Researcher: The site on this YCII-related domain-containing protein from a Verrucomicrobiota bacterium mixes greasy side chains with charges of both signs. How does an antibody Fv cover the former while satisfying the latter?

The target is: MYVLRLVPRLYSDSNWTKEDETVLERHFARFQEATKSGQLILAGRTKEPGDKTFGIAIFEAPDETAARAFMQADPAVAGGLMTAELHPFAVALERKNP

The starting Fv is: VH: QVQLQQSGAELVRPGTSVKISCKASGYTIPILEWGWVKQRPGHGLEWIGDINPNIDRTNYNEKFKGKATLTADTSSSTAYMQLSSLTSEDSAVYFCATETLVRSYWGQGTTLTVSS VL: DIQMTQSSSSFSVSLGDRTTITCKASEDINGFLAWFQQKPGNAPRLLISGADYLETGVPSRFSGSGSGKDYTLSITSLQTEDVATYYCQQDFTLTPTFGGGTKLEIK

Co-folded model of the target and the binder:
């Protein structure tokens, strides 16, 4: 699992560039593709209002090195739009069909 | 920069239906959910429901089940709320609000007046 | 649902004065409290989240405090642009609820 947070520069809409928007689109497209392959189990953003909202990506990887590589290759992370923090994660419960 | 443009004010008679639209313009950030809020003078704001077309999910506040119907057209970046069997209690300003991938945005509001 | 009560519907205050707006929740909301400002013809604007976090771009004369059921928005030096209606919102439950609003006016 990794936690995503928007960098403070991007808290204001006026600071977004076209390049930032393109990076964000690639970030979302990568998640869509990883969901189809089964590598990404669940992704979303918390709905508390304002700047303290954060994203979560829960995914499968064979080891910590592969998990960190997957997180660091995220276009939003590599492109400097978001910070990310990796957490080892144990599944307690999972619904049978989504 | 994301702007949500809602359809114009409506003056309608009791017992009819109305459909309010919310269109994202200047939009380049993925939209996850479209939410709707009711505002009556002196009654604050009430959450009606939300729709997420990405995962085919619609949630309604129990108070608005049977009153509101939410739909979305992803190809036009437009969401709709239909209100049925209108009464004077439905007279309000209605806001759409989106949860995008990064933050929330609000529409300008649509005034509905139900008058006999 | 959690009821949000703003006991005063309006205040008239002098320019430059300190103003306090209160909000009471019917149940403990554990600091999951936001303050919104709304001017006529506009959508609500988020000022404070998490009871005390000042959102980016909001003037420092605004502050929030409180815990449990009781929350406060303070404006330390009222300006003309602060004339608005202020709403509290809880987001502790899946169904967010709002207070009835408090209108600030200049004397």

Modeller: Every structure and binding change here is a computed prediction, not an observation. Numbering runs sequentially along each chain. Initially, heavy-chain CDR-H1 and CDR-H3 cover the target's helical Leu24 and Phe28 and reach its Asp13, Arg45 and Lys47, while the light chain meets the target loop around Pro49. Each round modifies the template, the best design so far.

Researcher: Is binding preserved, improved or reduced by heavy-chain T28R, P30F and L101M with light-chain T56Q?

Modeller: Greatly reduced, in the prediction. The pose shifts, and heavy-chain positions 30 and 101 keep target Phe28 but leave Leu24. Hydrogen bonds from heavy-chain Thr28 to target Glu21 and light-chain Thr56 to target Asp51 also go. No single substitution can be blamed.

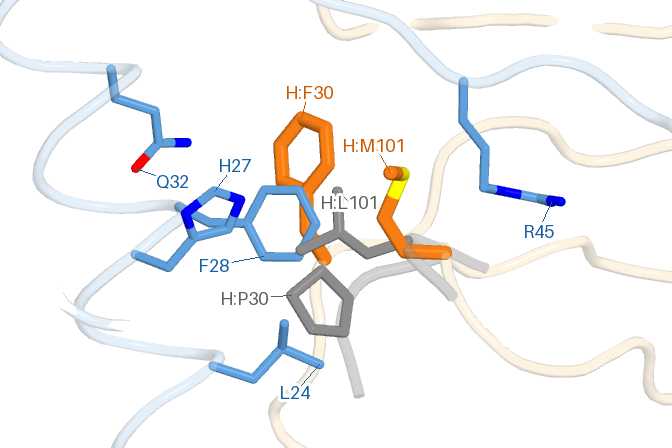
Heavy-chain L101M and P30F near target Leu24, Phe28 and Arg45, with old side chains gray, new ones orange and target residues blue. These views use one predicted model apiece and draw its polar contacts as dashes; the text counts only contacts that most of the models share.

Researcher: Do heavy-chain T28I, E33T and V102L with light-chain Y53L make it stick better?

Modeller: No, predicted binding worsens. Heavy-chain Thr33 cannot keep glutamate's salt bridge to target Lys47, and heavy-chain Leu102 misses target Leu6. Heavy-chain Ile28 and light-chain Leu53 lack the hydroxyls that bonded to target Glu21 and Asp51, and the pose moves.

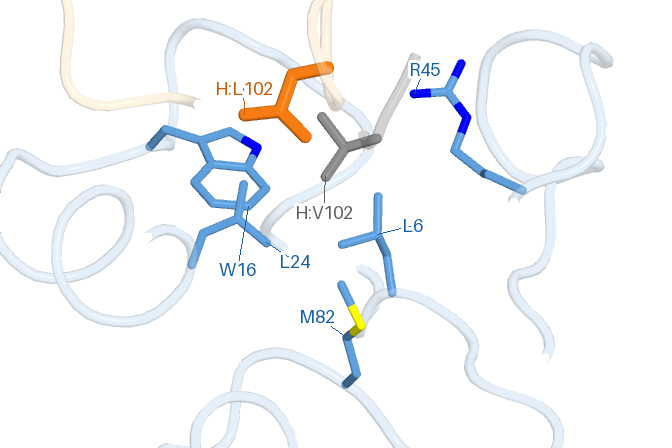
Heavy-chain V102L among target Leu6, Trp16 and Leu24.

Researcher: Would heavy-chain R57E and Y105N be an upgrade?

Modeller: No, a large predicted downgrade. Heavy-chain Arg57 no longer faces the like charge of target Arg95, but its replacement finds no partner. Heavy-chain Asn105, perhaps too short, loses tyrosine's packing and hydrogen bond with target Asp13, and the binder repositions.

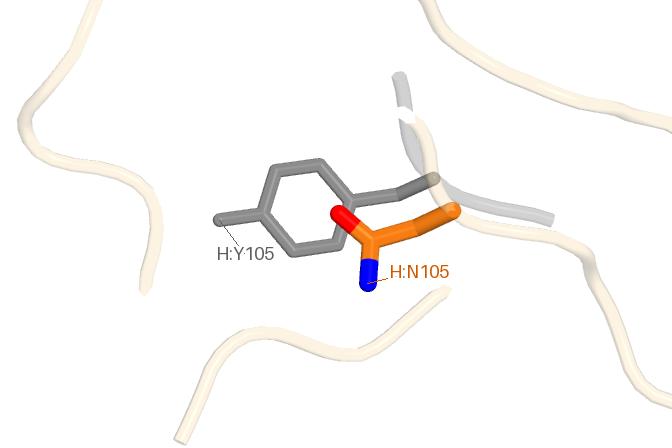
Heavy-chain Y105N, with the old binder laid onto the new pose.

Researcher: Are heavy-chain P30G, L101M and Y105D with light-chain A34I affinity-enhancing or affinity-reducing?

Modeller: Expected to be strongly reducing. No reliable pose emerges, so explanations are guesses. Glycine removes the heavy-chain proline ring lying on target Leu24 and Phe28, and heavy-chain Asp105 could repel target Asp13.

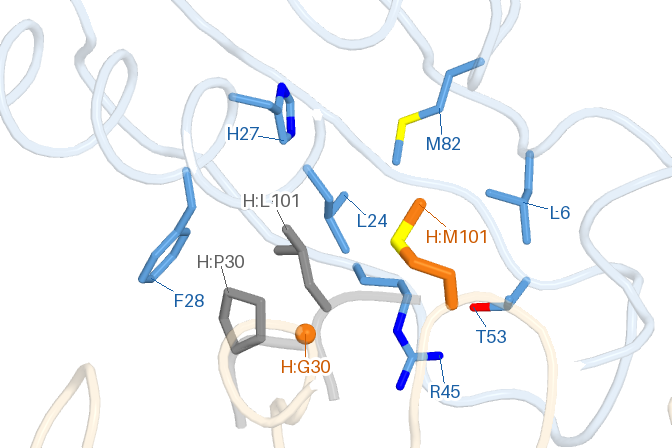
Heavy-chain L101M and P30G, overlaid on the template's pose near target Leu24 and Phe28.

Researcher: Would heavy-chain L101A and R103H raise or lower binding?

Modeller: Lower it sharply, the prediction says, again without a trustworthy pose. In the template, heavy-chain Arg103 pairs with target Asp13 and hydrogen-bonds to the backbone of Leu10 and Tyr11. Histidine probably lacks the reach and charge, while alanine offers target Leu24 and Phe28 little surface.

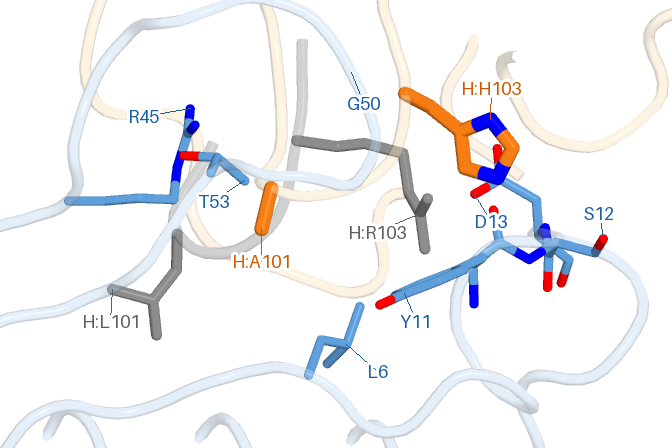
Heavy-chain R103H and L101A, overlaid on the template's pose near target Tyr11, Asp13 and Arg45.

Researcher: Are heavy-chain Y105M and light-chain Y53F favourable or unfavourable?

Modeller: Unfavourable, as modelled. Each removes a tyrosine hydroxyl bonded to a target aspartate, Asp13 and Asp51 respectively. Light-chain Phe53 settles on target Pro49 and Gly50, and in the altered pose heavy-chain Arg103 loses its backbone bonds.

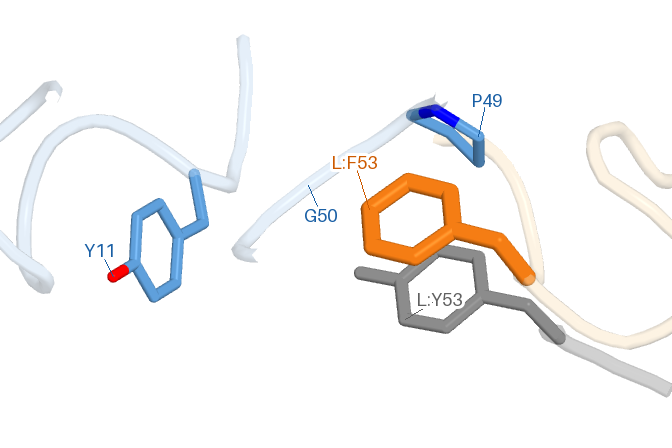
Light-chain Y53F near target Pro49 and Gly50, with the old binder laid onto the new pose.

Researcher: What happens to binding with heavy-chain E33Y and L101D?

Modeller: It is predicted to fall steeply. Heavy-chain Tyr33 gives up the salt bridge to target Lys47. Heavy-chain Asp101 keeps its backbone bond to target Arg45 but leaves Leu24 and Phe28, plausibly because a carboxylate suits that greasy patch poorly.

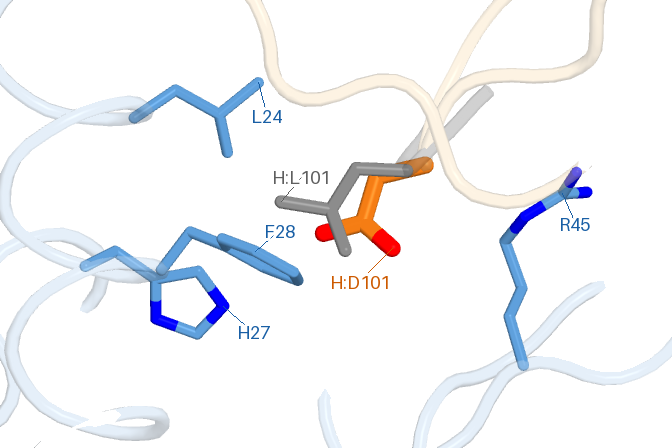
Heavy-chain L101D near target Leu24, Phe28 and Arg45.

Researcher: Do heavy-chain L101W and light-chain D91R tighten the grip?

Modeller: No, computed binding is far worse. Heavy-chain Trp101 packs widely, including on target Leu6 and Met82, but the pose changes and heavy-chain Glu99 and Thr100 lose target Arg45. Light-chain Arg91 leaves target Pro49. The new packing apparently cannot repay those losses.

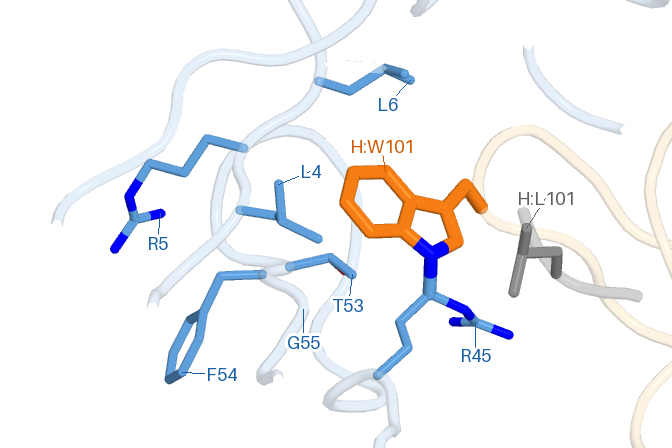
Heavy-chain L101W near target Leu6, Arg45 and Phe54, with the old binder laid onto the new pose.

Researcher: Suppose we swap in heavy-chain I29Y and light-chain D91L. An upgrade?

Modeller: Yes, a predicted upgrade, and this becomes the template. Heavy-chain position 29 still packs on target Leu24, and light-chain position 91 on target Pro49. Unchanged partners explain little, though leucine may suit proline's nonpolar ring better than a charged aspartate does.

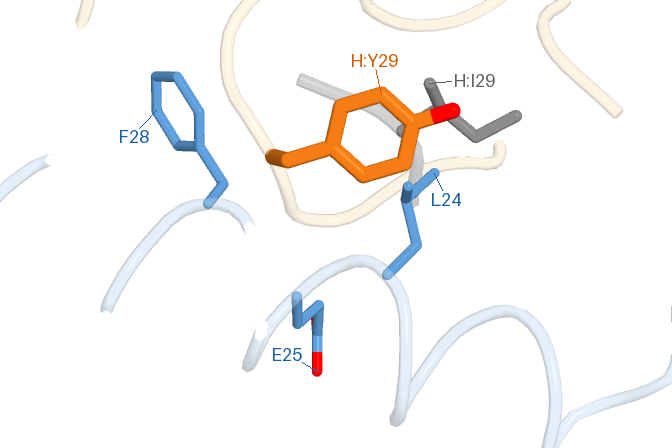
Heavy-chain I29Y near target Leu24 and Phe28, with the old binder laid onto the new pose.

Researcher: Should heavy-chain Y29W and light-chain Y53Q enhance or reduce affinity?

Modeller: They are expected to reduce it. Heavy-chain Trp29 adds packing on target Trp16, but light-chain Gln53 keeps only target Lys52, losing both packing and a hydrogen bond with Asp51. Losing the ring against that loop may outweigh the gain.

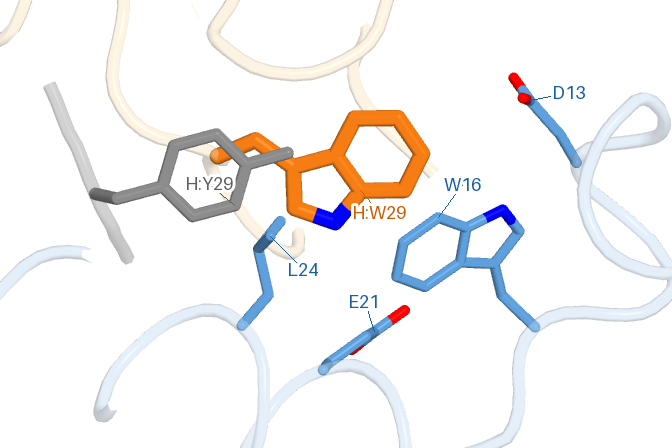
Heavy-chain Y29W near target Trp16 and Leu24, with the old binder laid onto the new pose.

Researcher: Relative to the template, do heavy-chain E99T and light-chain L91F raise or lower binding?

Modeller: Lower it, most likely. Heavy-chain Glu99 forms a salt bridge with target Arg45 and packs on Lys47, whereas threonine only grazes Arg45. Light-chain Phe91 adds target Glu48 to its Pro49 contact, seemingly too little compensation.

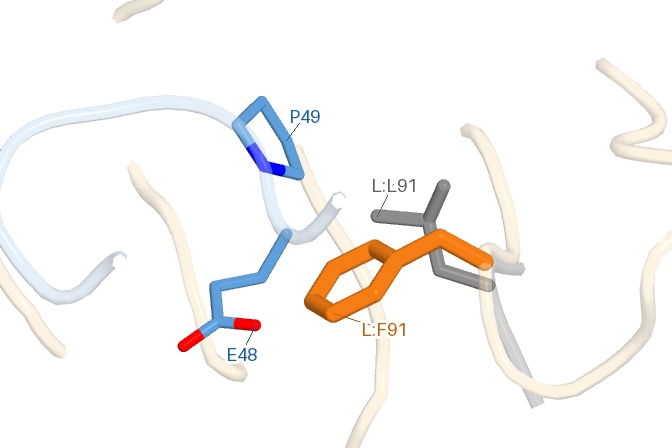
Light-chain L91F beside target Glu48 and Pro49.

Researcher: How do heavy-chain E33R and light-chain S49Y rate?

Modeller: Highly unfavourable, by prediction. Charge reversal turns the salt bridge with target Lys47 into a likely repulsion. The framework's light-chain Tyr49 gains packing on target Glu48 and Pro49 where serine hardly reached, but light-chain Tyr53 loses its bond to target Asp51.

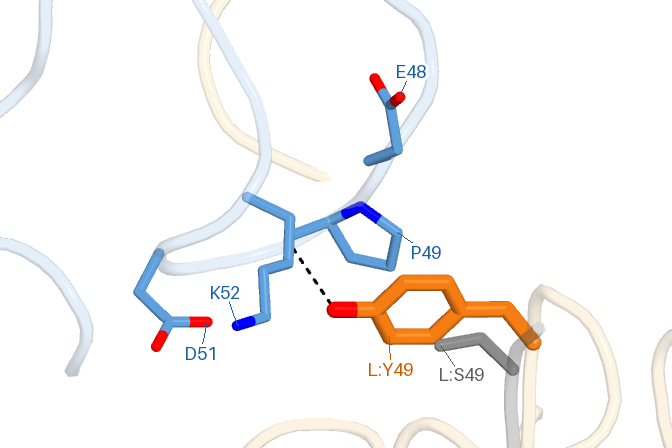
Light-chain S49Y near target Glu48 and Pro49, with the old binder laid onto the new pose.

Researcher: Is binding preserved, improved or reduced by heavy-chain T28Q, L32F and V102I with light-chain S49A?

Modeller: Improved, in the prediction, so all four join the template. Heavy-chain Phe32 packs on target Arg45 where leucine had no lasting contact, and aromatic rings suit arginine's flat, charged end. Heavy-chain Ile102 keeps target Leu6, Trp16 and Leu24, while heavy-chain Tyr29 gains hydrogen bonds to target Asp13 and Trp16. Heavy-chain Gln28 and light-chain Ala49 make little contact. Bonds from heavy-chain Thr28, heavy-chain Leu101 and light-chain Tyr53 disappear, so those seem dispensable. The credit cannot be divided.

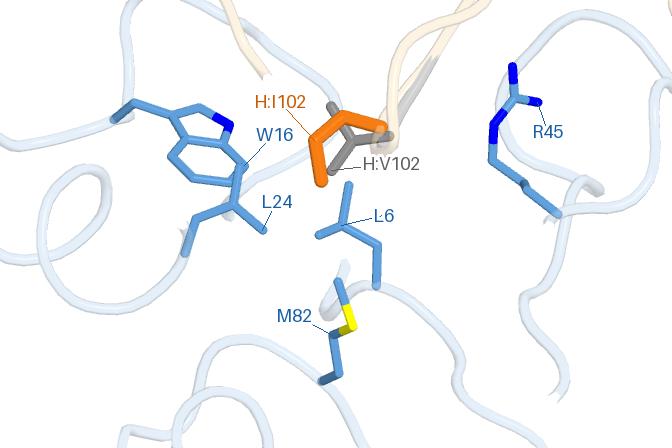
Heavy-chain V102I among target Leu6, Trp16 and Leu24.

Researcher: Do heavy-chain Y29F, T100R and I102G with light-chain L91Y help it stick?

Modeller: No, modelled binding is much worse. Heavy-chain Phe29 cannot hydrogen-bond to target Asp13 or Trp16, and heavy-chain Gly102 vacates the hydrophobic cluster. As the pose shifts, heavy-chain Arg100 pairs with target Glu21, but threonine's backbone bond to target Arg45 is gone.

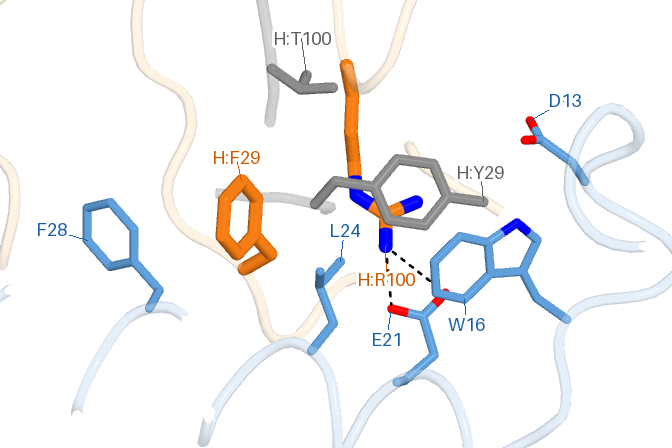
Heavy-chain Y29F and T100R near target Asp13, Trp16 and Glu21.

Researcher: Would heavy-chain Y27F, D50E, L101Y and I102Q be an upgrade?

Modeller: No, a major predicted downgrade, with no dependable pose to interpret. Heavy-chain Gln102 would put a polar amide among target Leu6, Trp16 and Leu24, and lengthening heavy-chain Asp50 might disturb its salt bridge to target Lys47.

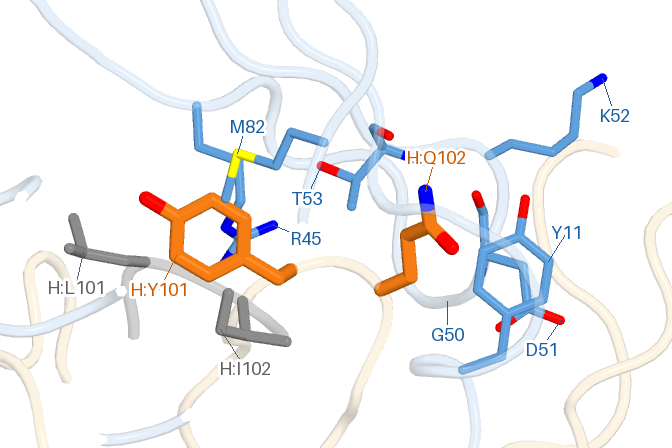
Heavy-chain I102Q and L101Y, overlaid on the template's pose near target Arg45, Thr53 and Met82.

Researcher: Are heavy-chain Y29L and F32L with light-chain L91Y and L94T enhancing or reducing?

Modeller: Expected to be heavily reducing. Heavy-chain Leu29 lies on the target's helix at Leu24, Glu25 and Phe28, abandoning Asp13 and Trp16. Heavy-chain Leu32 loses target Arg45, and light-chain Tyr91 loses target Pro49. Light-chain position 94 has no stable contact either way.

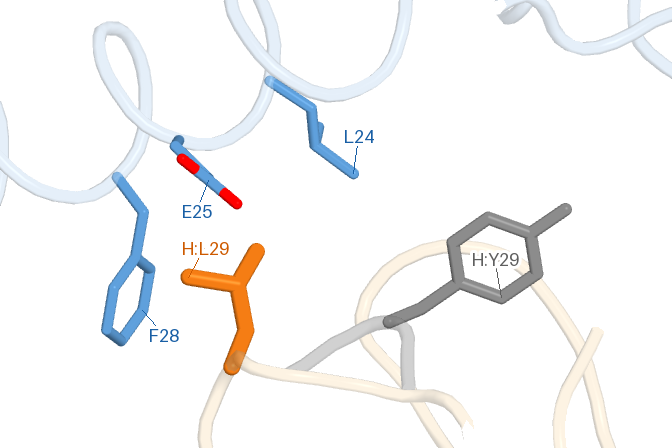
Heavy-chain Y29L near target Leu24, Glu25 and Phe28, with the old binder laid onto the new pose.

Researcher: Would heavy-chain F32I and I102V raise or lower binding?

Modeller: Lower it, according to the prediction. Heavy-chain Val102 keeps isoleucine's partners, but heavy-chain Ile32 loses target Arg45, and heavy-chain Tyr29 loses its hydrogen bonds. That points toward the missing ring, without isolating it.

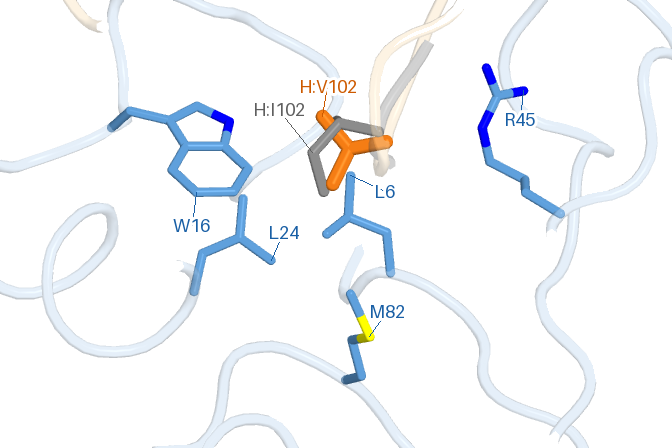
Heavy-chain I102V among target Leu6, Trp16 and Leu24.

Researcher: Which design comes out best?

Modeller: The one carrying heavy-chain T28Q, I29Y, L32F and V102I with light-chain S49A and D91L. It is predicted to bind better than the start, with moderate confidence in its interface.

Its sequence is: VH: QVQLQQSGAELVRPGTSVKISCKASGYQYPIFEWGWVKQRPGHGLEWIGDINPNIDRTNYNEKFKGKATLTADTSSSTAYMQLSSLTSEDSAVYFCATETLIRSYWGQGTTLTVSS VL: DIQMTQSSSSFSVSLGDRTTITCKASEDINGFLAWFQQKPGNAPRLLIAGADYLETGVPSRFSGSGSGKDYTLSITSLQTEDVATYYCQQLFTLTPTFGGGTKLEIK

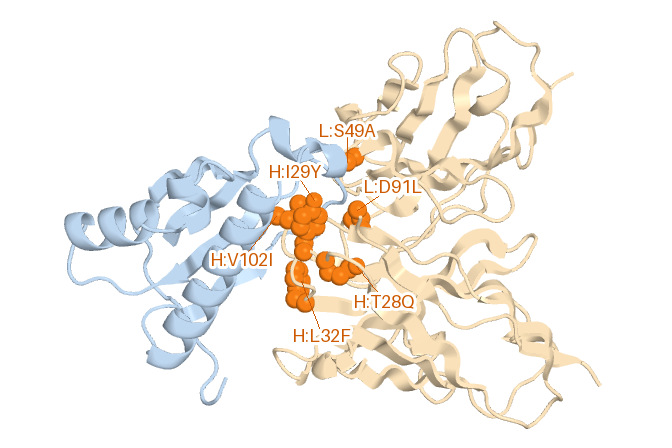
The final complex, with the target pale blue, the binder pale orange and side chains that differ from the start as orange spheres.

Researcher: What does this target want from a binder?

Modeller: The predictions favour moderately sized hydrophobic side chains on its greasy patches: heavy-chain Ile102 against target Leu6, Trp16 and Leu24, heavy-chain Pro30 and Leu101 against target Phe28, and light-chain Leu91 against target Pro49.

Around these, they favour matched charges and well-placed rings. Heavy-chain Glu33 and Asp50 pair with target Lys47, and heavy-chain Glu99 and Phe32 meet target Arg45. Heavy-chain Arg103, Tyr105 and Tyr29 converge on target Asp13, while light-chain Tyr53 and Thr56 hold target Asp51.

They discourage removing or reversing those charges, stripping those rings, replacing heavy-chain Leu101, or making heavy-chain position 102 tiny or polar. Because substitutions always came in groups, each preference remains an inference.